Side-chain changes in a nanobody against sulfurtransferase TusA

The target, sulfurtransferase TusA: MRDFDLEIDARGLLCPLPVLRLRKRIADLAPGQVACLIADDPAAHVDVPHFCAEAGYTFEGSDDQDDGTAFFVRRG

The starting nanobody, numbered sequentially along its chain: EVQLVESGGGLVQPGRSLTLSCAASGFTVSDNVMGWYRQAPGKQRELVAAIVNKKTSLADSVKGRFTISRDNAKNSIYLQMNSLRPEDTALYYCAAVLKTTKEFYWGQGTQVTVSS

Computed backbone of the complex, before any changes:
């Protein structure tokens, strides 16, 4: 199972809101720590990797779950 | 080699329609995550639309006016833009996320200008 340091619930939010929440919350982590963003908007599948590329963070993949998708982002 | 080539931009009057195309090479669009971004002068790039498997998503600002679609035979995605407004003026980028590598790609963009 994937380990993470911060869980961010963004279910029910539409783009760009899940990534805006991720950006705000992940800034409190130390470099190398992992955020797990839970989102159900299909657009998060493109918007999370886009955010990682722009911020210089690492998109570590996603896991589908019953109520959405967990996206894992390592702060760089 | 992954390439995304956008086309179909131009100058149009408010209220008119335009169709953007994105031809992909180096990967199969139906197997991956595709989307459209736009960046207006002085603004951050924003997501406009995404297509993932059989699901689509549109930004609130374009819902009811824009539609994203995919043509697997041409390995392309499209953005149909109706009822265009001056605030839709932007450089529009096709974007892809490859599921196997997790890498994000975008093209050089195609300019859309909505003005009288």

All structures and outcomes described here were computed, and none was measured in an experiment.

1. The first design changed the binder's alanine 50 to tyrosine in CDR2, and lysine 102 to asparagine and phenylalanine 104 to leucine in CDR3. Predicted binding went sharply down from the start. Ala50 had rested against target Ala43, Lys102 along the target strand from Phe59 to Gly61, and Phe104 against target Pro49, His50 and Ala53. The variant could not be placed reliably on TusA. A tyrosine ring may have been too large for the alanine's space, but no single change could be blamed. The starting design was kept.

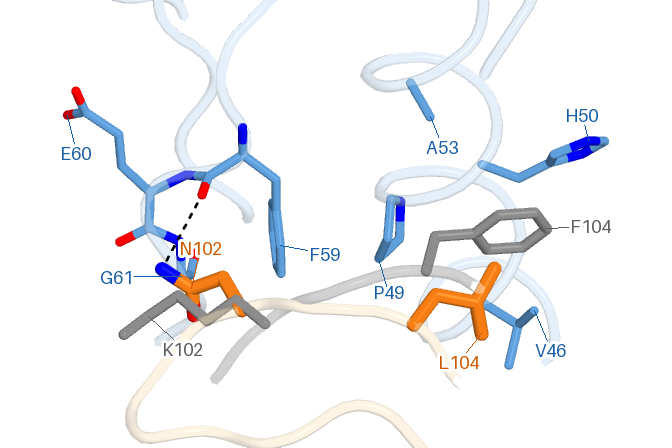
Lysine 102 to asparagine and phenylalanine 104 to leucine, with old side chains gray, new ones orange, and target residues including His50 and Phe59 blue. Each close-up shows one of several predicted models, with close polar atoms joined by dashes; only those that persist from model to model count as bonds in the text.

2. The binder was altered from serine 57 to tyrosine in CDR2, again with lysine 102 to asparagine and phenylalanine 104 to leucine. Its predicted grip stayed about as it was. Tyr57 gave up the serine's hydrogen bond to target Asp41 and lay against target Cys15 and Ala43. Asn102 hydrogen-bonded to the backbone of target Glu60, while Leu104 touched only target His50. In the binder's framework, Tyr37 lost its hydrogen bond to target Asp47, and Arg45 its polar links to target His50 and Glu54. Gains and losses may have cancelled, and nothing was carried forward.

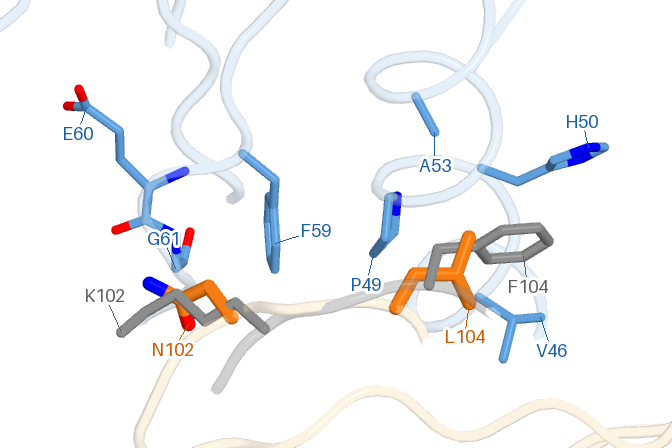
Lysine 102 to asparagine and phenylalanine 104 to leucine, with target Pro49, His50, Phe59 and Glu60.

3. Next to the starting design, a variant changing lysine 55 to glutamine and serine 57 to threonine in CDR2, plus alanine 95 to arginine in CDR3, was predicted to bind far worse. Binder Lys55 had leaned on target Pro42, Ser57 had bonded to target Asp41, and Ala95 had just grazed target Val46. No dependable arrangement of the complex emerged. A long, charged arginine might have fitted poorly beside that valine, though its effect was not isolated.

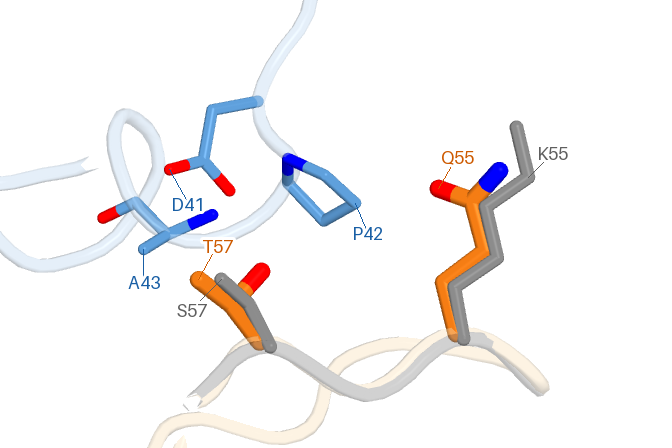
Serine 57 to threonine and lysine 55 to glutamine, laid onto the earlier design's pose, with target Asp41, Pro42 and Ala43.

4. With valine 52 to leucine installed in CDR2, the nanobody was expected to be a far inferior binder. Val52 had sat against His45 in the target's helix, and the variant's position on the target was uncertain. Both side chains are hydrophobic, so the likely trouble was shape: leucine is longer and branches farther from the backbone.

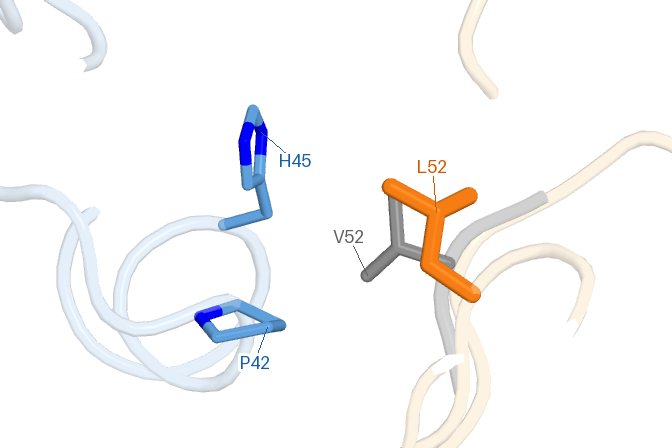
Valine 52 to leucine, with target Pro42 and His45.

5. For lysine 102 to asparagine alone, predicted binding went up. The lysine had stretched along target Phe59, Glu60 and Gly61, whereas the asparagine touched only Phe59. The contacts did not explain the gain, although a shorter side chain may have had less freedom to lose on binding. This became the best design so far, and Asn102 was carried forward.

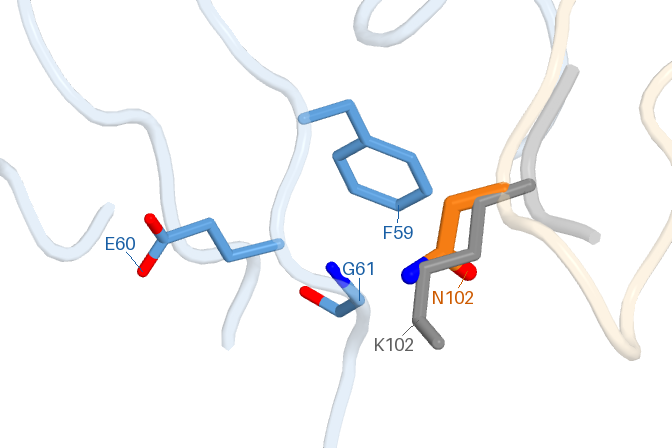
Lysine 102 to asparagine, with target Phe59, Glu60 and Gly61.

6. Changing valine 33 to leucine in CDR1 loosened the modelled grip relative to the best design so far. Val33 had touched target His45 and Val46, but leucine kept only His45. Target Val46 also lost its backbone hydrogen bond from binder Tyr37 and its contact with binder Leu47. The longer side chain may have nudged the framework away from this part of the helix, a loss that a gained contact between binder Trp106 and target Glu54 apparently did not offset.

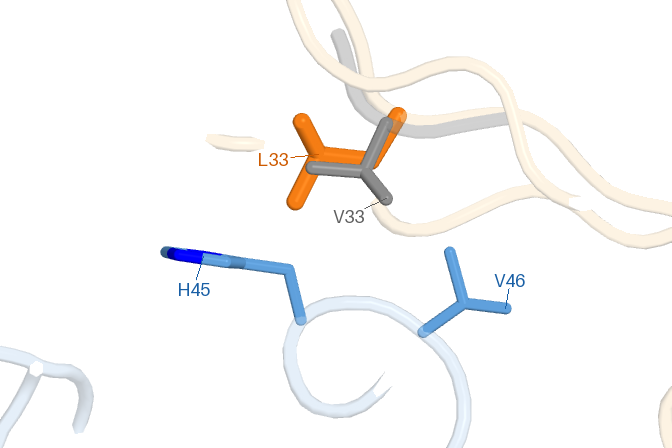
Valine 33 to leucine, with target His45 and Val46.

7. Compared with the best design so far, the phenylalanine 104 to histidine variant was predicted to bind much worse. The new ring still met target Pro49 and His50 but no longer reached Ala53, while binder Ser57 picked up target Pro42. Histidine is smaller and more polar than phenylalanine, which probably suited this largely nonpolar stretch of helix poorly.

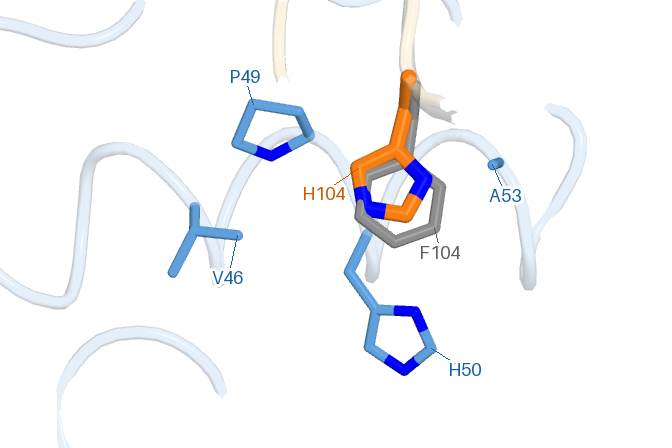
Phenylalanine 104 to histidine, with target Pro49, His50 and Ala53.

8. With valine 97 to lysine, asparagine 102 to leucine and phenylalanine 104 to asparagine installed in CDR3, the design was computed to be greatly inferior. Binder Val97 had covered target Val46 and Pro49, next to the patch under Phe104, and Asn102 had touched target Phe59. The variant had no trustworthy placement from which to read new contacts. Putting charged and polar groups against the helix was a plausible cause, but the changes could not be judged separately.

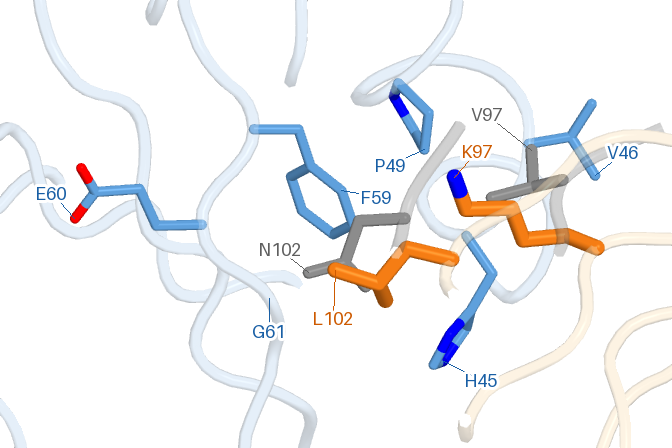
Valine 97 to lysine and asparagine 102 to leucine, with target Val46, Pro49 and Phe59.

9. The prediction for phenylalanine 104 to tryptophan was a steep drop in binding. The larger ring retained target Pro49, His50 and Ala53 and added Val46, while binder Leu47 lost touch with target Asp47. The contacts alone did not account for so large a fall. Tryptophan may have been too bulky to sit comfortably, since touching more residues need not mean fitting them better.

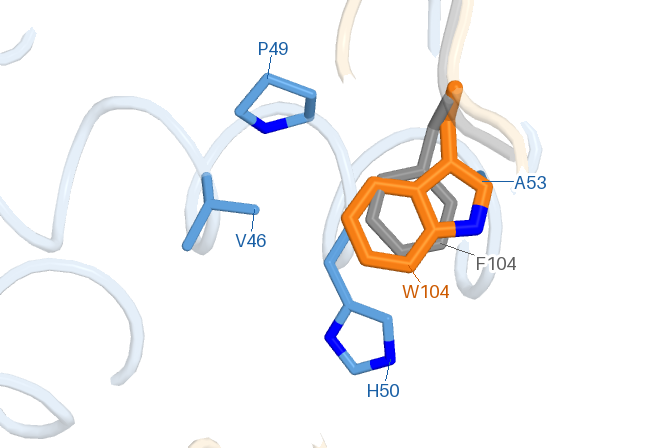
Phenylalanine 104 to tryptophan, with target Val46, Pro49, His50 and Ala53.

10. The binder was altered from asparagine 102 to tyrosine, and its predicted hold weakened. Tyrosine spread across target Phe59, Glu60 and Gly61, much as lysine had, and binder Tyr37 lost its hydrogen bond to the backbone of target Val46. Both long side chains fared worse than asparagine, suggesting that a compact residue was preferable beside this strand.

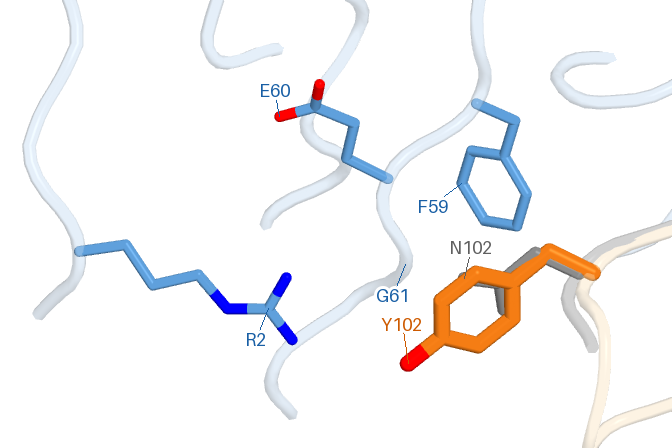
Asparagine 102 to tyrosine, with target Arg2, Phe59, Glu60 and Gly61.

11. Beside the best design so far, the valine 52 to aspartate variant was expected to bind far worse. Aspartate scarcely reached target His45, and its CDR2 neighbours also let go: Ala50 of target Ala43, and Lys55 of target Pro42. A carboxylate is costly to remove from water without a good partner. Together with the leucine result, this suggested that position 52 needed both the size and the nonpolar character of valine.

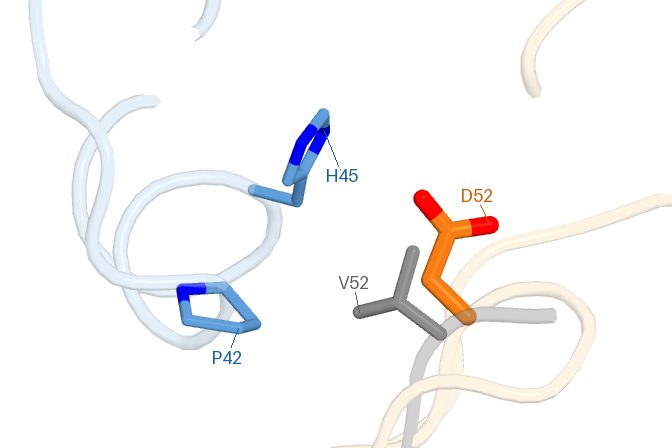
Valine 52 to aspartate, with target Pro42 and His45.

12. With phenylalanine 104 to serine in place, the nanobody was predicted to be a much poorer binder. Serine kept target His50 but left Pro49 and Ala53. Binder Val97 also lost contact with target Val46, and binder Tyr37 lost its hydrogen bond to that residue's backbone. A small polar side chain seemed unable to support the surrounding packing.

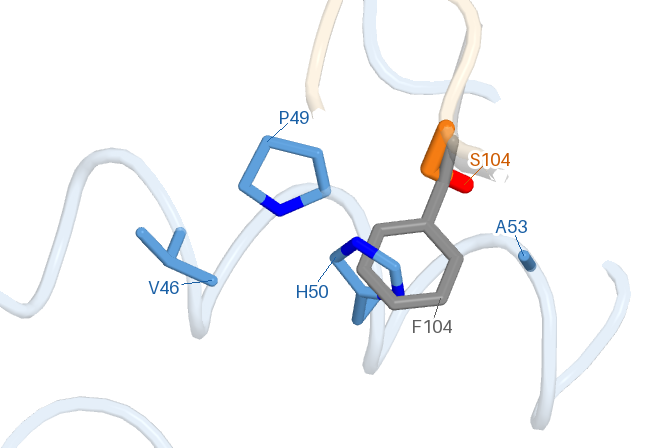
Phenylalanine 104 to serine, with target Val46, Pro49, His50 and Ala53.

13. For valine 52 to threonine, serine 57 to aspartate and phenylalanine 104 to isoleucine together, computed binding was far down. The original residues had engaged the target at His45, at Asp41 and Ala43, and around His50, respectively, and no reliable complex was obtained for their replacements. Binder Asp57 might have repelled target Asp41, but the added polarity at 52 or the altered shape at 104 could also have mattered.

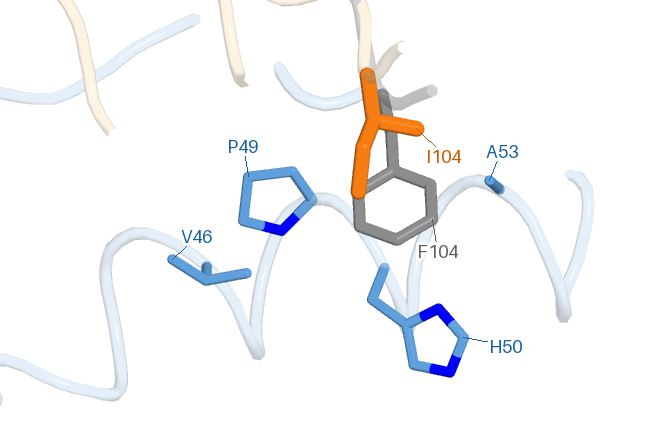
Phenylalanine 104 to isoleucine, with target Pro49, His50 and Ala53.

14. Changing serine 57 to lysine left the predicted grip about the same. Lysine lay against target Asp41 and Ala43 without the serine's hydrogen bond, and binder Lys55 lost contact with target Pro42. No salt bridge appeared, so placing opposite charges near each other brought no evident benefit. Ser57 was retained.

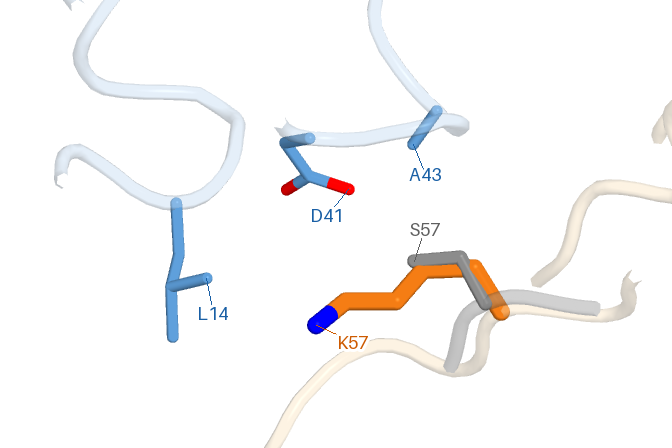
Serine 57 to lysine, with target Leu14, Asp41 and Ala43.

15. Next to the best design so far, a variant changing valine 33 to glutamine in CDR1, asparagine 53 to glycine in CDR2 and phenylalanine 104 to leucine in CDR3 was predicted to bind better. Gln33 left target Val46 and hydrogen-bonded to target His45, Leu104 touched only target His50, and position 53 made no lasting contact before or after. Binder Tyr37 gained a hydrogen bond to the backbone of target Asp47, and Ser57 reached target Pro42. Meanwhile, binder Arg45 lost its salt bridge to target Glu54, and Leu47 withdrew from target Val46 and Asp47. The binder appeared to have resettled on the helix, though no one change could take the credit. All three were carried forward.

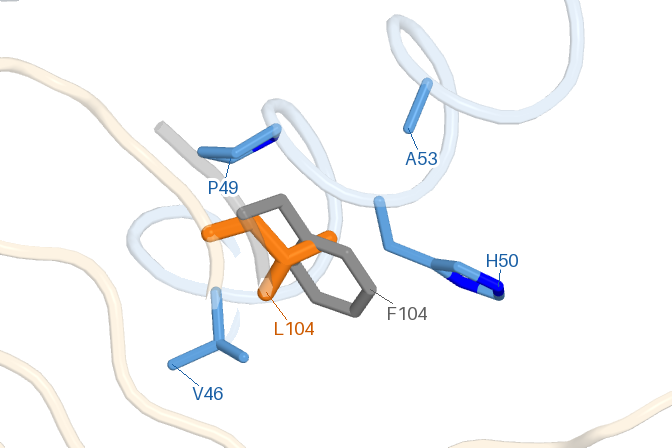
Phenylalanine 104 to leucine, with target Val46, Pro49, His50 and Ala53.

16. With glutamate 103 to glutamine installed in CDR3, the design was expected to be a roughly equivalent binder. Neither residue made sustained contact with TusA, which probably explained why removing the charge mattered little. Binder Gln33 lost its hydrogen bond to target His45 at no clear cost, hinting that this bond was dispensable. Glu103 stayed.

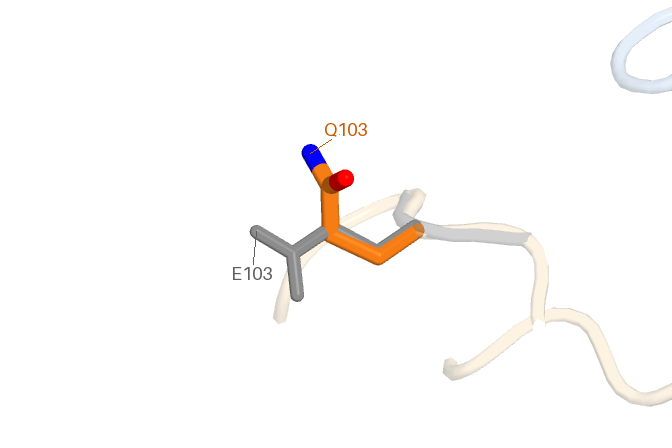
Glutamate 103 to glutamine, with no target residue near enough to be drawn.

17. For glutamine 33 to proline, predicted binding rose. Proline stayed against target His45 without the glutamine's hydrogen bond, and binder Val52 gained contact with target Pro42. Because its ring restricts the backbone, proline may have steadied CDR1 while offering the histidine a compact nonpolar surface. This became the best design so far.

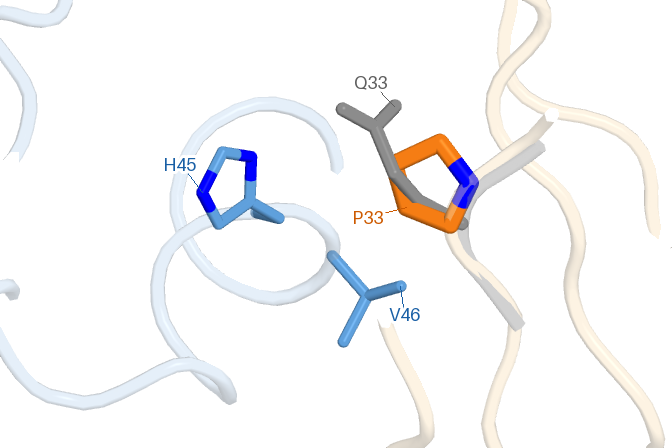
Glutamine 33 to proline, with target His45 and Val46.

18. The binder was altered from proline 33 to valine, restoring the starting residue, and its modelled grip loosened. Valine touched target Val46 as well as His45, but binder Tyr37 lost its hydrogen bond to the backbone of target Asp47. Proline may therefore have helped through the way it seated the rest of the binder, and it was kept.

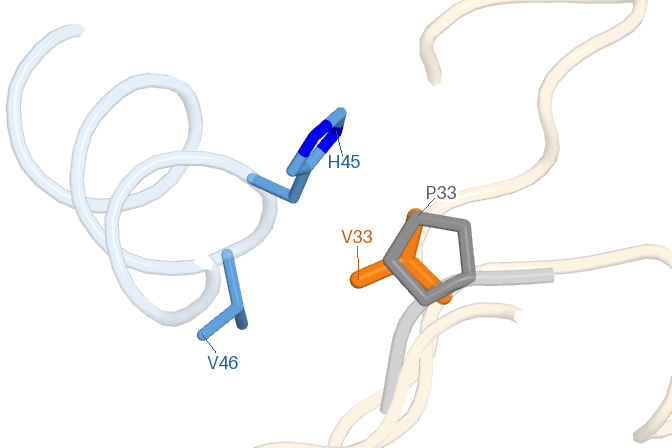
Proline 33 to valine, with target His45 and Val46.

The best design overall was design 17, which had a confidently modelled interface and was predicted to bind far better than the start. It carried valine 33 to proline, asparagine 53 to glycine, lysine 102 to asparagine and phenylalanine 104 to leucine.

Its sequence: EVQLVESGGGLVQPGRSLTLSCAASGFTVSDNPMGWYRQAPGKQRELVAAIVGKKTSLADSVKGRFTISRDNAKNSIYLQMNSLRPEDTALYYCAAVLKTTNELYWGQGTQVTVSS

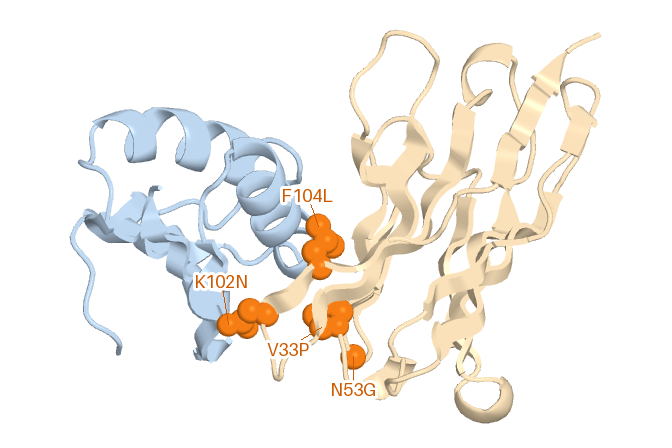
The whole final complex, with the target pale blue, the binder pale orange, and side chains that differ from the start as orange spheres.

The predictions favored a binder that covered TusA's helix from Pro42 to His50 with mostly compact, nonpolar side chains. Binder Pro33 and Val52 met target His45, Ala50 and Leu47 met target Ala43, and Val97 met target Val46 and Pro49. Framework aromatics, never varied here, completed the surface: Tyr37 hydrogen-bonded to target Val46 and Asp47, and Trp106 lay against target His50. At binder position 104, the predictions favored a hydrophobic residue of moderate size, either phenylalanine or, alongside other changes, leucine. At the edges, they preferred a short asparagine at 102 beside target Phe59, and accepted serine or lysine at 57 beside target Asp41.

The choices to avoid, by these predictions, were leucine at 33, leucine or aspartate at 52, long side chains at 102, and polar or oversized ones at 104. A close fit that preserved the backbone hydrogen bonds made by binder Tyr37 appeared more useful than reaching additional target residues.